The target was bacterial riboflavin synthase.

Target sequence: MFSGIVFDLAKVKSVRSKGGLKILEIRLNKNIKNPEKGMSIAVNGVCLTASLIKNAREFHADVTAETMKKSTLSEIRAGSPVNVEFPVQPHGFLSGHIVQGHVDCTGIIKDVKKENGNVIITAGYPQEFARYIIEKGSVCVDGISLTAFDVKKNAFSVSVIPETLNSTGVKFYKNGSKVNLEFDIIGKYIERQLKADNGEIK

Starting minibinder sequence: MSLKERRKARFEIIYRLVSKERYKQIKKYFKEEVKKVIESDDGDDDDDYEFLTEEEYLELLMKVVKKVIKQ

Here is the predicted structure of the unmutated complex.
Amino acid sequence: MFSGIVFDLAKVKSVRSKGGLKILEIRLNKNIKNPEKGMSIAVNGVCLTASLIKNAREFHADVTAETMKKSTLSEIRAGSPVNVEFPVQPHGFLSGHIVQGHVDCTGIIKDVKKENGNVIITAGYPQEFARYIIEKGSVCVDGISLTAFDVKKNAFSVSVIPETLNSTGVKFYKNGSKVNLEFDIIGKYIERQLKADNGEIK
Amino acid sequence: MSLKERRKARFEIIYRLVSKERYKQIKKYFKEEVKKVIESDDGDDDDDYEFLTEEEYLELLMKVVKKVIKQ
């Protein structure tokens, strides 16, 4: 479980394919927090399993075919900047919101505008997800917990303060940039309960 | 954004996805469950919720949602 507060803006050192998996080697600027083989790590908001802790600042993570279909990780290359977050300790939440690291879809940046030191980002998203996002609600963009405003059926805006801008991949966003989107858990949970009540599997 | 605002937005998502009757039941039962956990005899909805972590808040809310929908 994550909070959507990025720990480090890391870099992909290499990308390999093995047995239908994509394997990312990622290098951080900071030491890996509580390193353990098999730990979960959020990479641009995607929860991945660390298959190898190579050293204090490098790990390998496997990306499944399903994860590649739902996320921007299918397009990751050596040299790509990535937001990294380690799992939140129990009772350790101080800010952000609850983020699973289960990306719902990709979005596309439609506009980037500077306003008084902040940056206003407008992102487009598929309309079938409109029911999960509302004005002043939380949304996770590339693993960053943000507050949505000017919410439309197919787009929303977020305001990014300088600290977040400088410490995350947001500084590289331009029109046409693809981003990972995860919407609030409660809407997805409710629909799962409604489907279980109707006898649907899963 | 404030904790209160985030929690209000989450109830707006619930309102959108369930019937009006289920929404009222969720609000009622959630208030009752929070009161049990906090041991408060003050019925002010806004103040009672501030003592919960986000994990505790979501666990109680999900429990109530499941109960109401399962009925």
């Amino acid at each position: 479980m994550f909070s959507g507060i990025v720990f480090d803006l890391a870099k992909v050192k290499s990308v390999r394919s093995k047995g239908g998996l994509k394997i990312l080697e990622i290098r951080l600027n900071k030491n890996i927090k509580n390193p353990e083989k098999g730990m979960s790590i959020a990479v641009n908001g995607v929860c991945l399993t660390a298959s190898l802790i190579k050293n204090a600042r490098e790990f390998h993570a496997d990306v499944t075919a399903e994860t590649m279909k739902k996320s921007t990780l299918s397009e990751i290359r050596a040299g790509s900047p990535v937001n990294v977050e380690f799992p939140v300790q129990p009772h350790g939440f101080l800010s952000g919101h609850i983020v699973q690291g289960h990306v719902d879809c990709t979005g596309i940046i439609k506009d980037v505008k500077k306003e008084n030191g902040n940056v206003i980002i407008t992102a487009g998203y598929p309309q079938e997800f409109a029911r999960y996002i509302i004005e002043k609600g939380s949304v996770c963009v590339d693993g960053i917990s943000l507050t949505a405003f000017d919410v439309k059926k197919n787009a929303f805006s977020v305001s990014v303060i300088p600290e977040t801008l400088n410490s995350t991949g947001v500084k590289f966003y331009k029109n046409g940039s693809k981003v990972n989107l995860e919407f609030d858990i409660i809407g997805k949970y409710i629909e799962r309960q409604l489907k279980a009540d109707n006898g649907e599997i899963k | 954004m404030s904790l209160k605002e985030r929690r209000k937005a989450r109830f707006e998502i619930i309102y959108r996805l369930v019937s009006k009757e289920r929404y009222k039941q969720i609000k009622k039962y959630f208030k009752e469950e929070v009161k049990k956990v906090i041991e408060s005899d003050d019925g002010d909805d806004d103040d009672d919720y501030e003592f919960l972590t986000e994990e505790e808040y979501l666990e109680l809310l999900m429990k109530v949602v499941k109960k109401v929908i399962k009925q």

All structures and binding effects here are model predictions, and experiments might show something different.

## Candidate 1: L17F

L17F, in the binder's first helix, increased predicted affinity. Leucine had rested against target R131, G187 and I190. Phenylalanine kept those partners and also reached Y132 and E191, suggesting that the broad ring covered surface that leucine had left open. Elsewhere, binder R16 picked up target I134, and binder E54 met target F93. This design became the baseline.

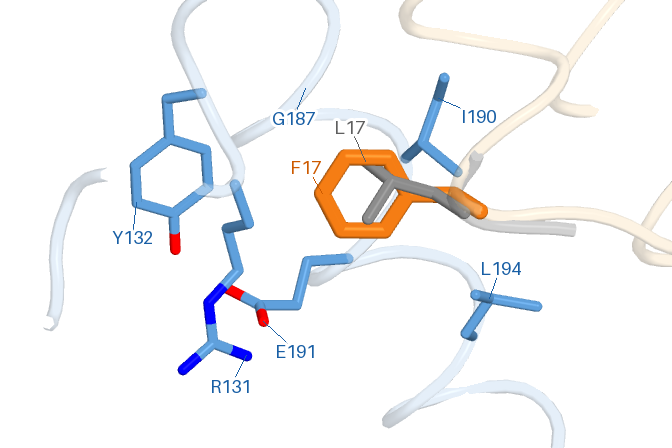
L17F with the old side chain in gray, the new one in orange, and target residues including R131, Y132, I190 and E191 in blue. These views use one predicted model apiece and draw its polar contacts as dashes; the text follows the consensus of the predictions, so the two can differ.

## Candidate 2: R16Q

With R16Q, next door in helix 1, the modelled interaction got weaker. Arginine had hydrogen-bonded to the target backbone at A130, R131 and I133, whereas glutamine only grazed that stretch. A long side chain with several hydrogen-bond donors suits a cluster of backbone carbonyls, and the shorter amide probably could not span them. The baseline kept R16.

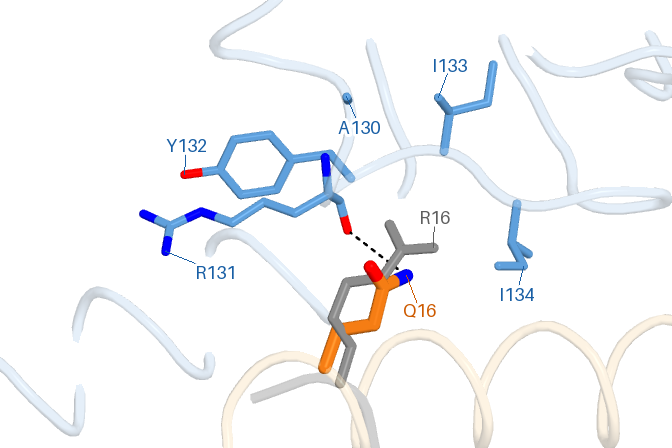
R16Q beside target A130, R131, I133 and I134.

## Candidate 3: E12N

The helix 1 swap E12N left predicted affinity about the same. Glutamate had leaned on target I134, which the shorter asparagine hardly reached. That contact between a charged side chain and a hydrophobic one apparently contributed little. The swap was not kept.

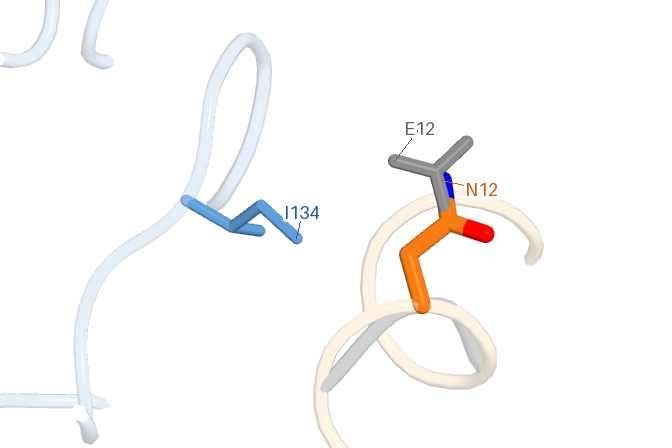
E12N next to target I134.

## Candidate 4: I69P

I69P, near the end of helix 4, ranked far lower. Isoleucine had sat against target Q193, L194 and D197, but the proline variant could not be placed reliably on the target. Proline lacks the backbone NH that a helix uses for hydrogen bonding, so it may have distorted this end of the binder while also removing useful packing. I69 stayed.

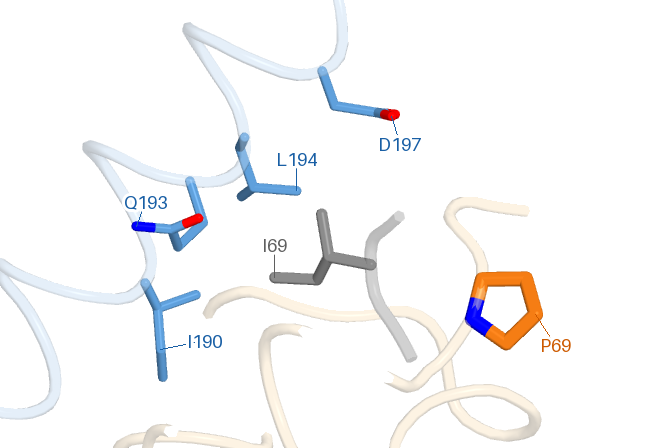
I69P, laid onto the earlier design's pose, near target Q193, L194 and D197.

## Candidate 5: K70H

One residue further along helix 4, K70H was predicted to strengthen binding. Lysine had only brushed target Q193 and D197. Histidine formed a hydrogen bond to Q193 and settled against A196 and D197. A compact polar ring probably fitted this partly polar stretch of target helix better than a long, flexible chain did. H70 joined F17 in the baseline.

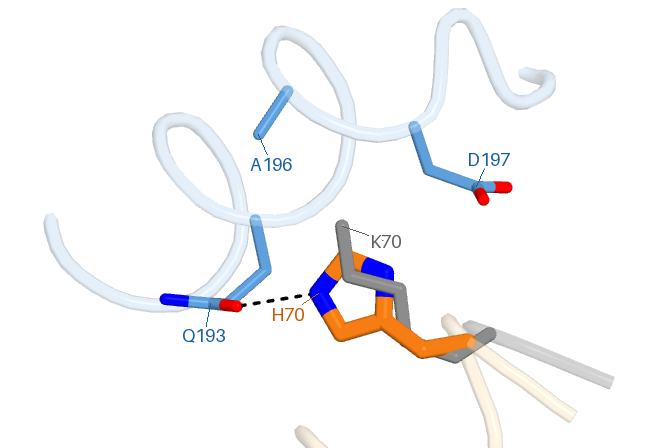
K70H with target Q193, A196 and D197.

## Candidate 6: E55L

E55L, early in helix 4, ranked about level with the baseline. Leucine preserved glutamate's contact with the target's M1 and added one with target I98, but neighboring binder E54 lost its own contact with I98. The gain and loss may have offset each other, and E55 was retained.

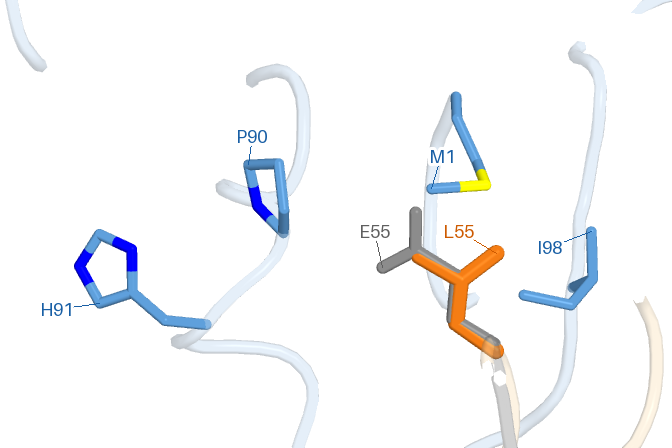
E55L near the target's M1, P90, H91 and I98.

## Candidate 7: M1Q and V65I

Pairing M1Q at the binder's N-terminus with V65I in helix 4 made the modelled interaction stronger. Methionine had lain against target K136 and T147, while glutamine only skimmed T147. At position 65, isoleucine kept valine's contact with target Y189 and extended to I190. Binder L58 and M62 also gained target I186, and binder E54 reached target L94.

An extra carbon against a hydrophobic surface is a plausible source of the gain, but neither swap was tested alone. Both were carried forward.

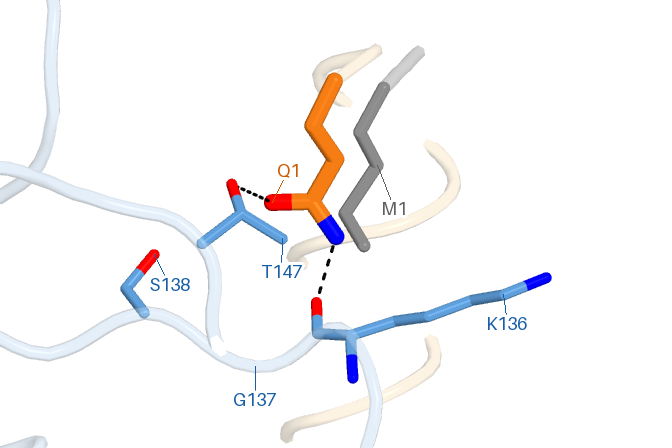
The binder's M1Q swap near target K136, G137, S138 and T147.

## Candidate 8: L61A

Predicted affinity decreased with L61A, in the middle of helix 4. Leucine had touched target I186, while alanine made no lasting contact with the target. Binder R10 and M62 lost their packing against I186 too. New contacts from binder A9 to target K136, and from R10 to target G137 and S138, evidently did not compensate for the thinner cover around I186. The baseline kept L61.

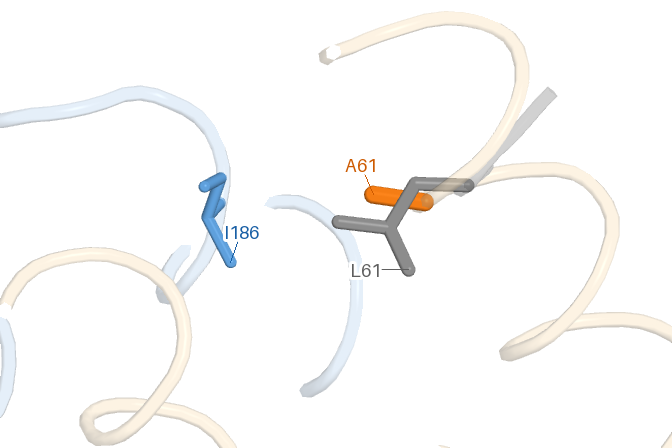
L61A opposite target I186.

## Candidate 9: L58V

L58V, a turn earlier in the same helix, made no clear difference to predicted binding. Leucine had spanned target I98, I185 and I186, and valine retained only I98. Position 58 therefore seemed more tolerant of a smaller side chain than position 61, although valine is also a milder cut than alanine. The baseline was unchanged.

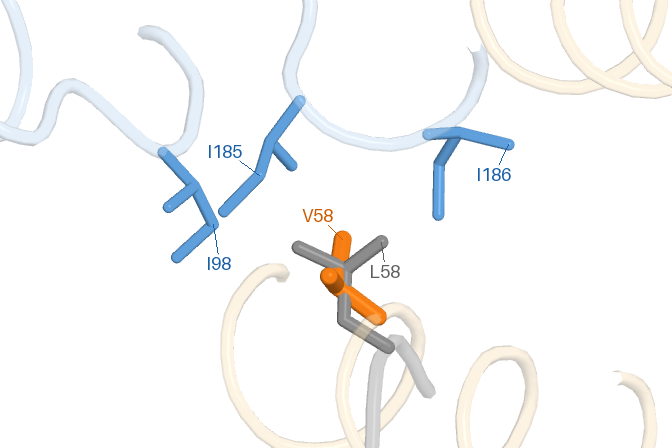
L58V with target I98, I185 and I186.

## Candidate 10: R6K, L61M and I69L

The combination of R6K in helix 1 with L61M and I69L in helix 4 ranked lower. Lysine preserved arginine's hydrogen bond to the backbone of target G96, and methionine still met target I186. At position 69, leucine held target L194 but gave up Q193 and D197. That makes I69L a suspect, though any of these conservative swaps could have contributed. None was kept.

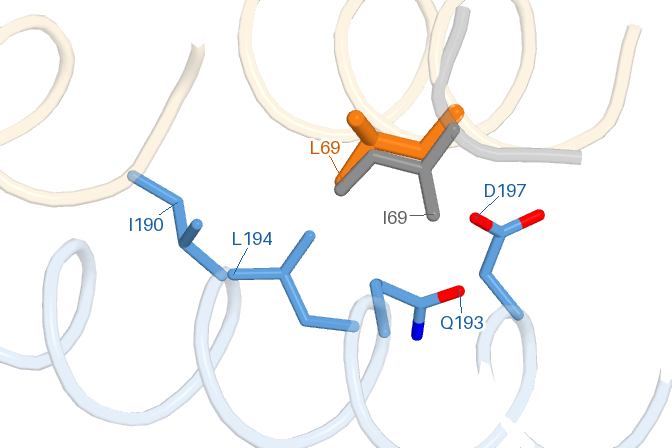
I69L beside target I190, Q193, L194 and D197.

## Candidate 11: R6T, F17Y and E54F

Together, R6T and F17Y in helix 1 and E54F in helix 4 were predicted to weaken binding sharply. In the baseline, R6 had bonded to the backbone of target G96, F17 had nestled among target residues including Y132 and I190, and E54 had touched target L94 and I98.

The variant gave no dependable binding geometry, so its contacts could not be compared. Tyrosine's hydroxyl might have been hard to accommodate, but the loss could not be assigned to one swap. All three were dropped.

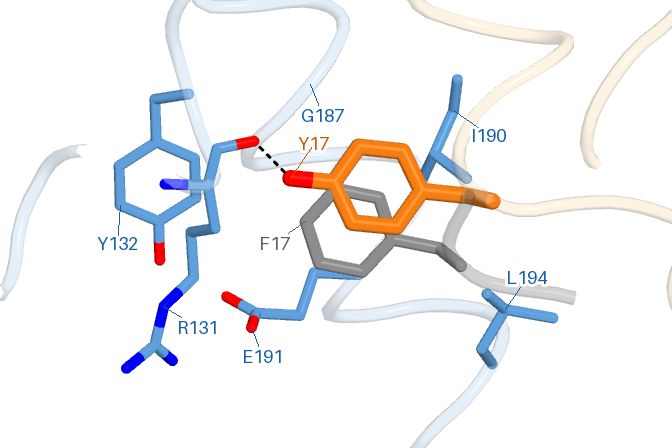
F17Y among target R131, Y132, G187, I190 and E191.

## Candidate 12: I65L

The modelled interaction got much weaker with I65L in helix 4. Leucine touched target Y189 and I190 just as isoleucine had, and the only contact lost was between binder I69 and target D197. The contacts do not explain so large a drop. Shape may have mattered, since isoleucine and the original valine both branch at the beta carbon and leucine branches further out. I65 stayed.

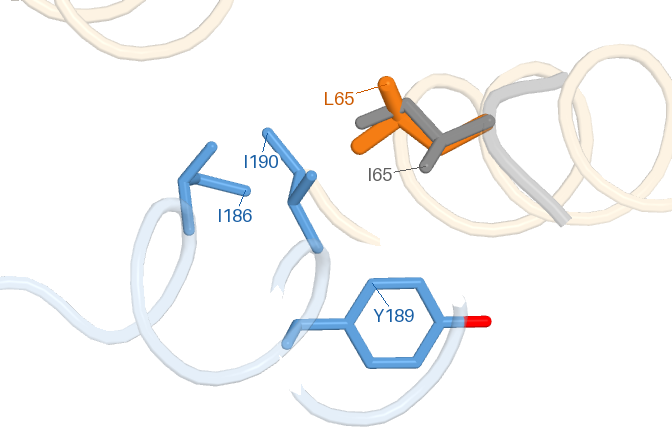
I65L facing target I186, Y189 and I190.

## Candidate 13: R6Y, R16Q and R22K

Replacing three arginines, through R6Y and R16Q in helix 1 and R22K in helix 2, decreased predicted affinity. Tyrosine traded the hydrogen bond to target G96 for one to D184, plus packing against H97 and S138. Glutamine bonded only to the backbone of target R131, and lysine lost R22's salt bridge to target D197.

R16Q had already ranked lower alone and probably contributed again, while the effects of the other two swaps remained unresolved. The set was discarded.

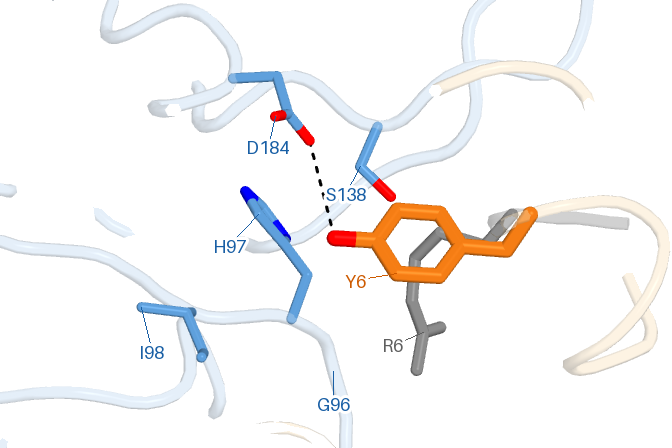
R6Y near target G96, H97, S138 and D184.

## Candidate 14: E55D

E55D in helix 4 left the modelled interaction essentially unchanged. Glutamate had been only marginally in touch with the target's M1 and I98. Aspartate hydrogen-bonded to the backbone of target H91 and met F93, and binder E56 also bonded to H91, while binder E54 lost target L94. The new hydrogen bonds may have done little more than replace bonds to water. The swap was not adopted.

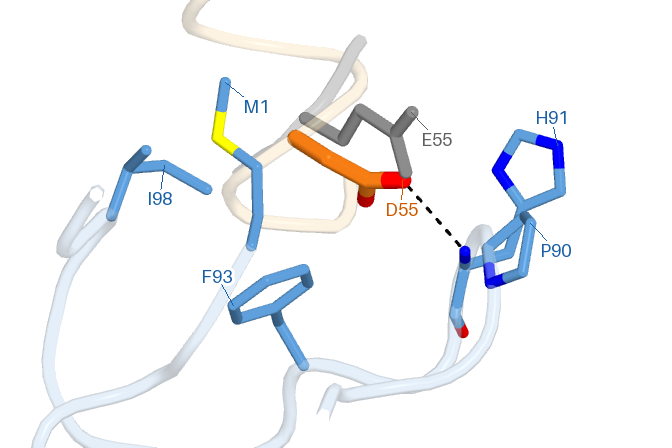
E55D with the target's M1, H91, F93 and I98.

## Candidate 15: R6L, L58V and V64A

A candidate combining R6L in helix 1 with L58V and V64A in helix 4 ranked higher. Leucine at position 6 gave up the hydrogen bond to target G96 and rested on S138. V58 again kept only target I98, and position 64 had no stable target contact before or after. Binder V18 gained target I190, while binder E54 exchanged target L94 for F93 and H97.

The smaller side chains may have let the binder settle differently. L58V alone had been neutral, which points to the other swaps or to the combination. All three were kept.

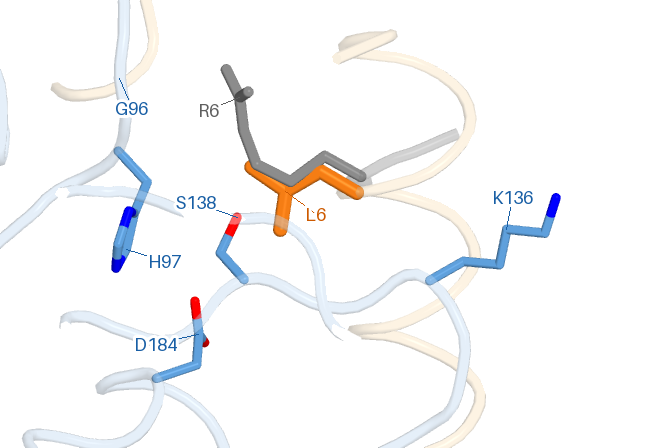
R6L near target G96, H97, K136, S138 and D184.

## The resulting design

Candidate 15 was the best overall. It carried M1Q, R6L, L17F, L58V, V64A, V65I and K70H, ranked far higher than the starting design, and had a confidently predicted interface.

Final sequence: QSLKELRKARFEIIYRFVSKERYKQIKKYFKEEVKKVIESDDGDDDDDYEFLTEEEYVELLMKAIKKVIHQ

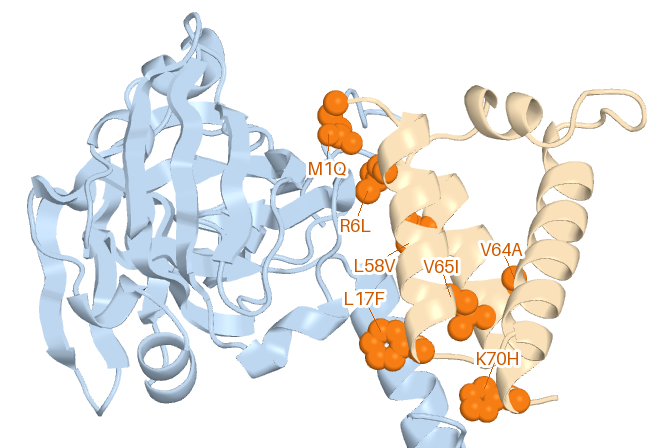
The final complex, with the target in pale blue, the binder in pale orange, and side chains that differ from the start as orange spheres.

The predictions favored a binder that covered the target helix around I186, Y189 and I190 with well-fitted hydrophobic side chains. Single swaps supported phenylalanine at binder position 17, leucine over alanine at 61, and isoleucine over leucine at 65. Binder I14, V18, M62 and I69 completed that surface.

Around it, the predictions favored arginine at 16, to reach the target backbone at A130, R131 and I133, and histidine at 70, to bond with target Q193. Salt bridges joined binder E5, R10 and R22 to target K136, D184 and D197 respectively, though none was tested alone. Binder positions 12, 55 and 58 tolerated the single swaps tried, and extra contacts at 55 brought no clear gain.

The changes to avoid, on these predictions, were shortening the side chain at 16, cutting 61 back to alanine, moving the branch point at 65, and putting proline into the helix at 69.